The target was a pyridoxamine 5'-phosphate oxidase-like domain-containing protein from Lentilactobacillus senioris, possibly a single domain of it. Its binding site spanned a helical stretch and the neighbouring strands and loops.

Target sequence: METELMNQALQAADRLALSTSLANLADVKIVNFVWYQDQPGVLYFAAKKNSAAIAVYEQHPDAALVTIPRNEIEHCPSVRSHHVNIEHATQSMLDLLPRYLELIPGYQKIWDASGESLEAFEIKMSSAVVNNDLGNKQTYRF

Starting minibinder, 65 residues: SRRRERFLDRLEEEDPELADVLRRYLDDFPGDDPEDVRAFRRFLYNNFDFDGFASDEELLEFLTA

Backbone model:
């Protein structure tokens, strides 16, 4: 699977909007995420331990997302998936931390203050649409 | 600051984990970089559902009190 456009869109982003629902109540959160080039279709994010958000993920793990570009580019590349599955990650936040520090400016301060309060989650996309906002659009299946 | 400590004491009654996060952030990171202040306020809202600082400037004032 050729993933160059998707990797470019993911590299341009540092956050995603994660849309969830439970019992006909929708919610959306903006979260930082990390990803690995050798794991296409998989993103990782953190949530506060014992939070209401985790209860939502556990009871209704189907969600949607769109990535948010980090800066002022006139054209805003994005990865959008209408159907993702959220699960507890098999890795700990400590396992993921080096990647967070690599990809997210300023994360060291947040980690030092709050890392013990965070739990790692995995997002598996069934498919994604990548749009570079210049007429280049590609659909991925994982 | 006595006002800051009273705020943290009241917050601890409602959400002791969040109060601990704020206390830890204060210990070693005075938060004078505007981008760090913005990132931290956003993090508090998105991960702890906390919107008690109405602006980045209000959080900065709290951090430097």
């Amino acid at each position: 699977m050729e993933t160059e456009l998707m990797n470019q869109a993911l590299q341009a982003a540092d956050r995603l909007a994660l849309s969830t629902s439970l019992a006909n109540l929708a919610d959306v959160k903006i979260v930082n995420f990390v990803w690995y080039q050798d794991q296409p279709g998989v993103l990782y994010f953190a949530a506060k331990k014992n939070s209401a958000a985790i209860a939502v993920y556990e009871q209704h793990p189907d969600a949607a997302l769109v990535t948010i570009p980090r800066n002022e580019i006139e054209h805003c590349p994005s990865v959008r998936s209408h159907h993702v599955n959220i699960e507890h990650a098999t890795q700990s936040m400590l396992d993921l931390l080096p990647r967070y520090l690599e990809l997210i400016p300023g994360y060291q301060k947040i980690w030092d203050a709050s890392g013990e309060s965070l739990e790692a989650f995995e997002i598996k996309m069934s498919s994604a649409v990548v749009n570079n906002d210049l007429g280049n659009k590609q659909t991925y299946r994982f | 600051s006595r006002r800051r400590e009273r705020f943290l004491d009241r917050l601890e009654e409602e959400d002791p984990e969040l109060a601990d996060v704020l206390r830890r952030y204060l210990d070693d990171f005075p938060g004078d970089d505007p981008e760090d202040v913005r990132a931290f306020r956003r993090f508090l809202y998105n991960n702890f559902d906390f919107d008690g600082f109405a602006s980045d400037e209000e959080l900065l004032e709290f951090l430097t009190a």

All structures and binding effects described here were computed, and none was measured.

The target's helical stretch presented the charged K109, D112 and E116 around I110, A113, S114 and S117, while its strands contributed R15, K29, I30, A46, K48 and L118. Binder helix 2 lay along the helical stretch through V21, R24 and Y25. From helix 3, binder F43 rested against target I110, S114 and L118, and binder N46 hydrogen-bonded to the strand backbone. Binder E17 and D49 formed salt bridges with target K48 and K29, respectively. Each candidate was compared with its parent, the best design up to that point.

The first candidate combined F29Y and N47Q, and its predicted affinity was higher. In helix 3, N47 had only grazed target A46, A47 and K48, whereas Q47 hydrogen-bonded to the backbone of A46 and K48. The extra methylene probably brought the amide within reach. Loop residue Y29 made less contact with target K109 than F29 had, so Q47 was the likelier contributor, although neither was tested alone. Both replacements were carried forward.

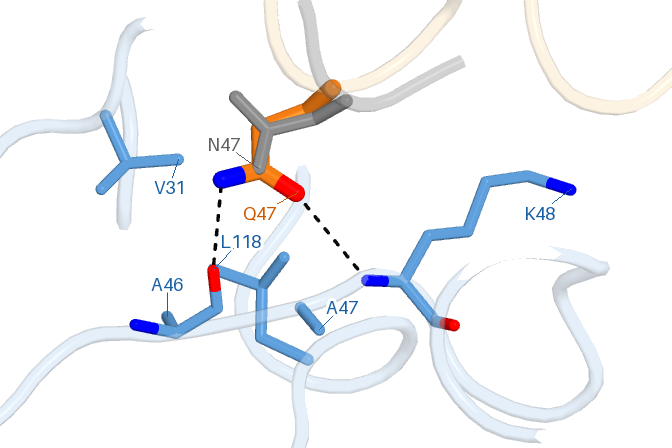
N47Q near target A46, A47 and K48, with the old side chain in gray, the new one in orange and target residues in blue. Each close-up shows one of several predicted models, with close polar atoms joined by dashes; some don't hold up in repeat predictions, and the text doesn't count them.

With Y29A and F48Y, predicted affinity was essentially unchanged. Binder position 29 remained marginal to target K109. In helix 3, Y48 still lay against target K48 and added a hydrogen bond to target S117, but binder E17 lost its own bond to that serine. One partner may simply have displaced the other. The parent was retained.

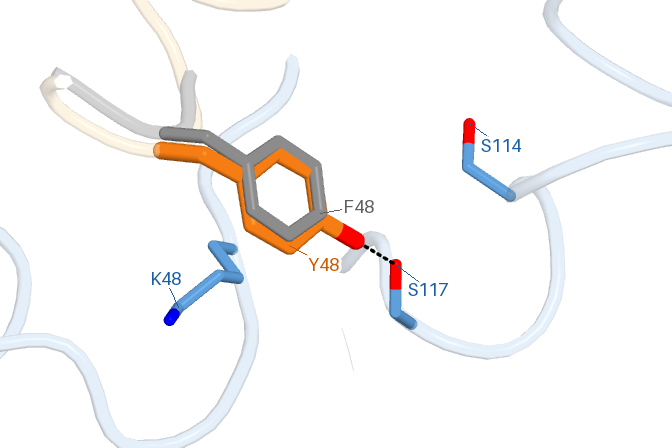
F48Y with target K48, S114 and S117.

D28K, in helix 2, increased predicted affinity greatly. D28 had placed a negative charge beside target D112, and K28 turned this likely repulsion into a salt bridge. The adjoining binder loop also engaged: Y29 hydrogen-bonded to D112, and D32 met target K109 in a salt bridge. Reversing one charge thus appeared to draw in a whole segment, and this candidate became the parent.

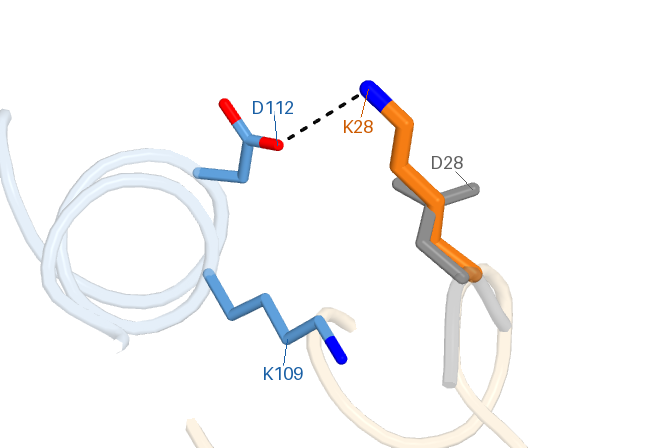
D28K with target K109 and D112.

The candidate carrying V21D and K28N was expected to be a much weaker binder. In helix 2, D21 stayed against target A113 and S114 and gained hydrogen bonds to S114 and S117, but the neutral N28 scarcely reached target D112. Binder Q47 also lost its bond to target A46. The new bonds probably could not offset the missing salt bridge and the cost of stripping water from a carboxylate where valine had been.

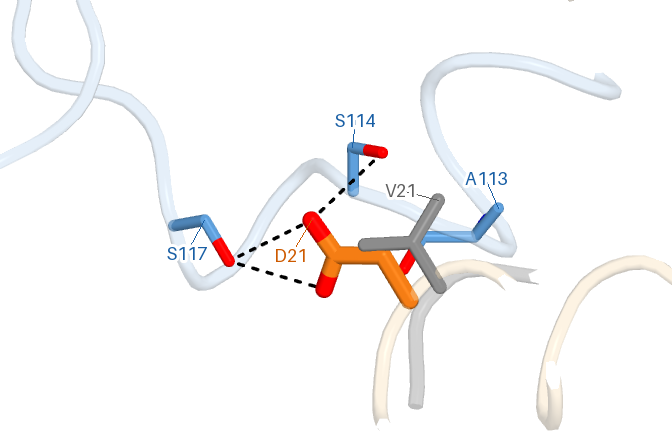
V21D with target A113, S114 and S117.

R24S lowered predicted affinity sharply. From helix 2, R24 had lain against target A113 and hydrogen-bonded to its backbone, and the short serine kept the contact without the bond. Binder V21 also drew away from A113, and the salt bridge from binder K28 to target D112 disappeared. The arginine therefore seemed to help position its neighbours.

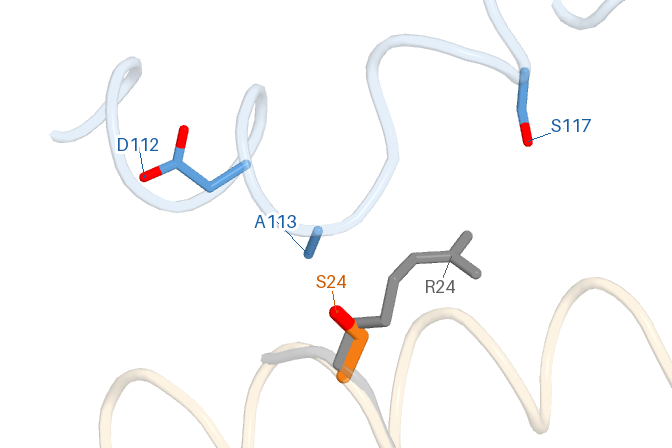
R24S with target D112, A113 and S117.

R42Y together with F48Y left predicted affinity about the same. In helix 3, R42 had sat near the similarly charged target R15, while Y42 hydrogen-bonded to R15 and rested against it and target I30. Y48 kept its contact with target K48. Binder R24 gained a salt bridge to target E116, but binder E17 and V21 lost contacts with target S117 and A113. Gains and losses may have cancelled, and the parent stood.

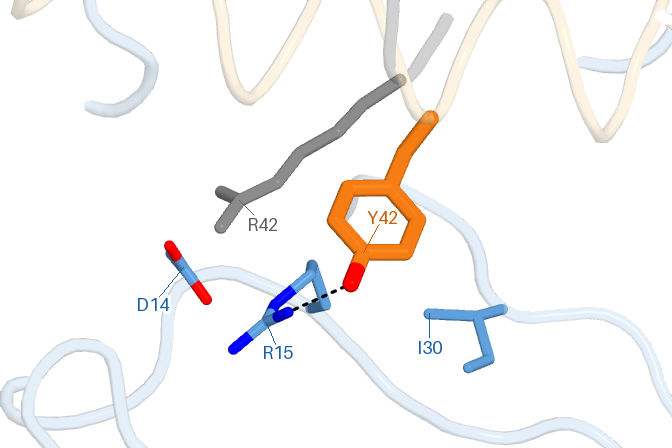
R42Y with target D14, R15 and I30.

For D32E with R42F, predicted affinity was far lower. Loop residue E32 preserved the salt bridge to target K109 but lost the close fit that D32 had against it. F42 removed the positive charge near target R15, yet hardly contacted that residue and had no hydroxyl with which to bond. Either a looser loop or a poorly accommodated ring could have been responsible.

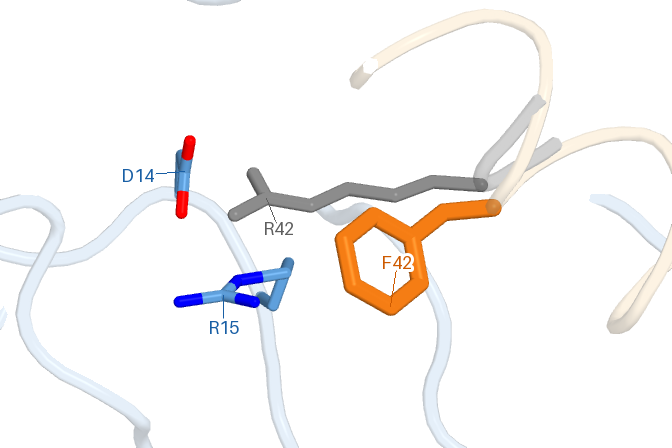
R42F with target D14 and R15.

K28R and F48I were expected to reduce affinity greatly, and the complex could not be modelled reliably. In the parent, K28 had paired with target D112 and F48 had lain against target K48. Arginine conserves the charge but is bulkier, and isoleucine lacks a flat ring to set against a lysine chain. Without a trustworthy structure, the loss could not be traced to either.

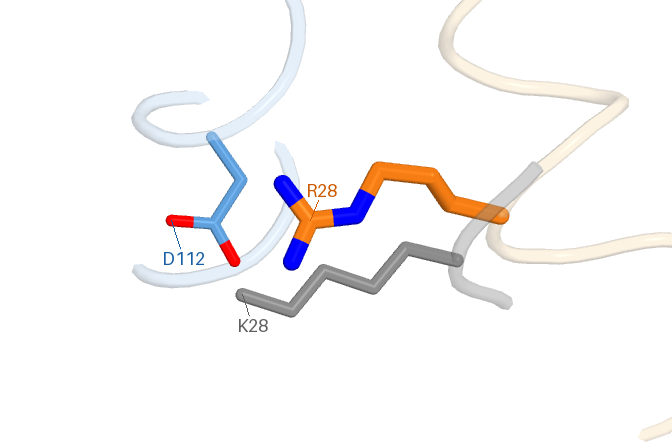
K28R with target D112.

Predicted affinity fell steeply with N46M and A54V, again without a dependable binding arrangement. Binder N46 had rested against target I30 and hydrogen-bonded to its backbone, which a methionine side chain is poorly equipped to do. Loop residue A54 had made no lasting contact with the target. Losing the amide was a plausible cause, though an effect of valine on the loop was not excluded.

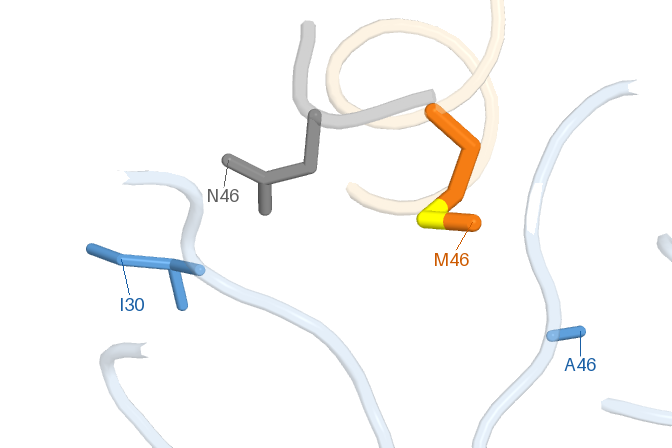
N46M laid onto the parent's pose, with target I30 and A46.

Y25Q gave a much lower predicted affinity. The tyrosine in helix 2 had covered target K109 and A113, whereas glutamine only brushed them. A broad ring probably suited the nonpolar surface formed by the lysine's carbon chain and the alanine's methyl group better than a flexible amide did.

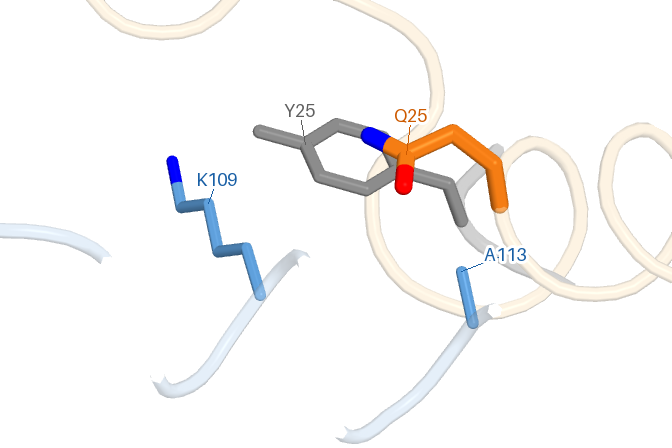
Y25Q with target K109 and A113.

The pair Y25M and K28P was expected to yield a far weaker binder. M25 retained contact with target A113 but not K109, and P28 gave up the salt bridge to target D112. Binder Y29 and D32 lost their interactions with D112 and K109 as well. Proline, lacking a backbone NH, may also have distorted the end of helix 2.

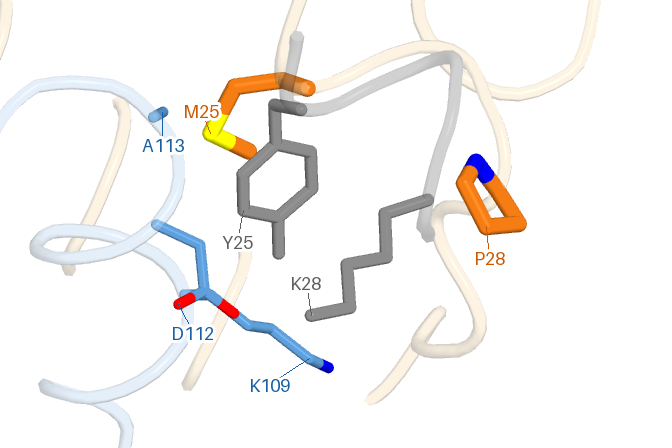
Y25M and K28P with target K109, D112 and A113.

E17D with D32N decreased predicted affinity markedly. In helix 2, the shorter D17 lost both the salt bridge to target K48 and the hydrogen bond to target S117. Binder N32 still hydrogen-bonded to target K109 but no longer offered an opposite charge. Reach at one position and charge at the other both plausibly mattered, although their effects were not separated.

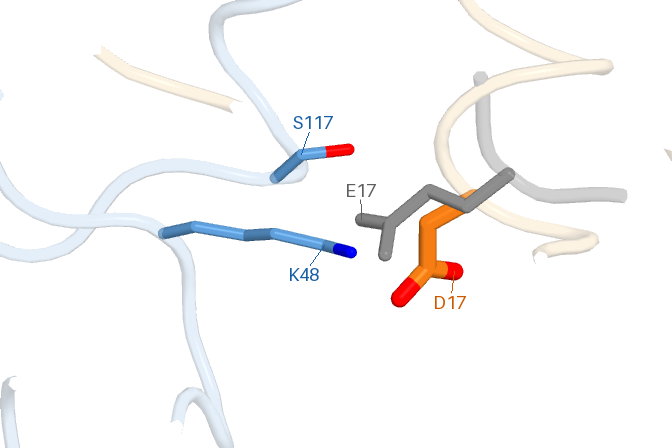
E17D with target K48 and S117.

When K28Y was combined with D36S, predicted affinity was much lower. Y28 lay against target D112 but could not form a salt bridge. In helix 3, D36 had paired with target K109, while S36 merely skimmed target G106. Binder R24 also lost its bond to target A113. The new surface contacts, including binder E35 against target P105, seemed a poor exchange for charge pairing.

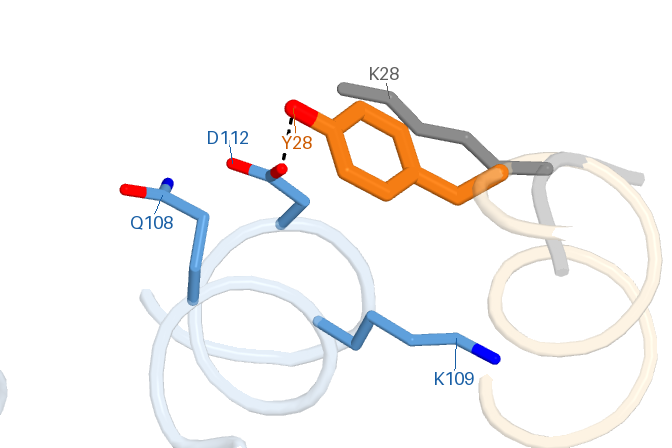
K28Y with target Q108, K109 and D112.

R42Q and N46Q were together expected to enhance affinity. Q42 removed the positive charge near target R15 and took over the role of N46, lying against target I30 and hydrogen-bonding to its backbone. Q46 instead contacted target V31 and bonded to the backbone of target A46, with a main-chain bond to target K29. Binder D36 also engaged target G106, although binder E17 and V21 lost contacts with target S117 and A113. The two amides appeared to satisfy more of the exposed strand backbone, and both were carried forward.

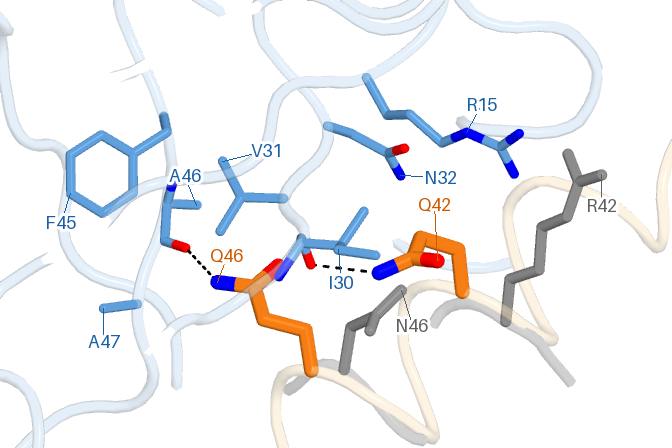
N46Q and R42Q with target R15, I30, V31 and A46.

With P34I in helix 3 and G52A in a loop, predicted affinity decreased. Neither position held a persistent target contact before or after. However, binder Q42 disengaged from target I30, and binder D49 lost its salt bridge to target K29. Proline and glycine have distinctive backbone preferences, so replacing them may have shifted helix 3.

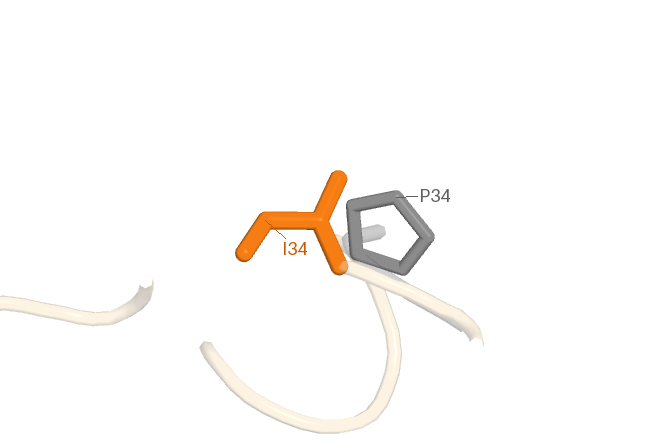
P34I, with no target residue close enough to be drawn.

D27E in helix 2 and E57Q in helix 4 produced a large decrease in predicted affinity. Both positions remained clear of the target. Binder Q42 lost its hold on target I30, and binder Q46 lost its bond to target A46 while coming to rest against I30. These indirect shifts did not readily explain the size of the effect.

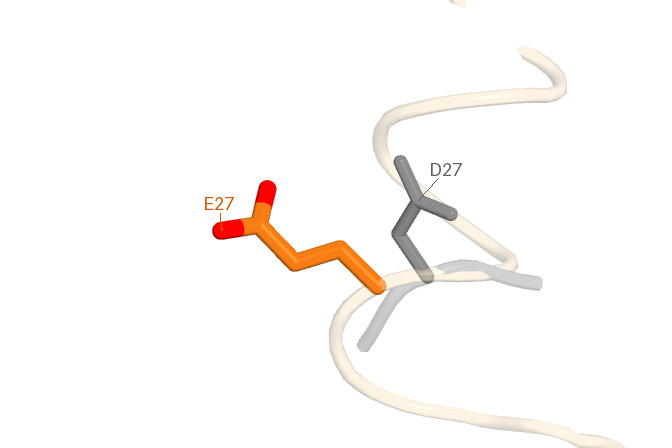
D27E, with no target residue near enough to be shown.

R3E, in helix 1, was expected to reduce affinity. Neither side chain engaged the target consistently. Binder Q46 gained contacts with target I30 and N32, but binder Q42 left I30 and binder F40 left target I110. The contacts did not reveal how the charge reversal caused this, and the parent was kept.

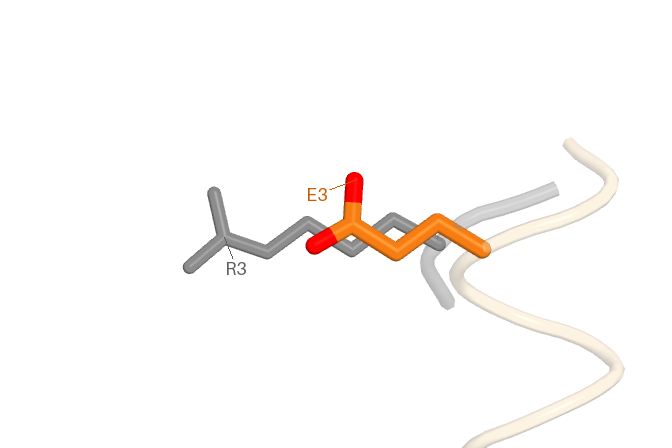
R3E, with no target residue within drawing distance.

The best design overall carried D28K, F29Y, R42Q, N46Q and N47Q. Its interface was modelled with confidence, and its predicted affinity was far higher than that of the starting minibinder.

Final sequence: SRRRERFLDRLEEEDPELADVLRRYLDKYPGDDPEDVRAFRQFLYQQFDFDGFASDEELLEFLTA

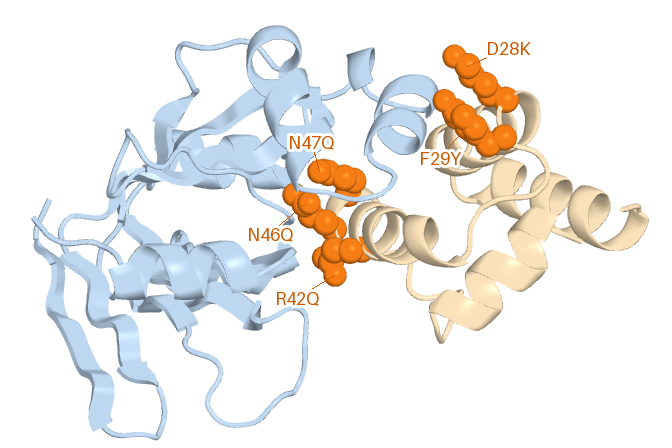
The final complex, with the target in pale blue, the binder in pale orange and the side chains that differ from the start as orange spheres.

Along the target's helical stretch, the predictions favored lysine at binder position 28 opposite D112, arginine at 24 beside A113 and E116, and an aromatic ring at 25 over K109 and A113. Along the strands, they favored glutamines at binder positions 42, 46 and 47, bonding to the backbone of target I30, A46 and K48. Binder D32 and D36 paired with target K109, and binder E17 and D49 with target K48 and K29. Nonpolar contact came from binder V21 and F48, and from the untested F40 and F43 against target I110. Support for the glutamines and these acids came from paired replacements or modelled contacts alone.

The predictions argued against an acid facing target D112, a short side chain at binder position 24, and loss of the ring at 25. More tentatively, they disfavored shortening or neutralizing the acids that met the target's lysines, or removing the amide at binder position 46. Added hydrogen bonds did not guarantee higher predicted affinity, and even replacements outside the interface lowered it, each time with binder Q42 losing its hold on target I30.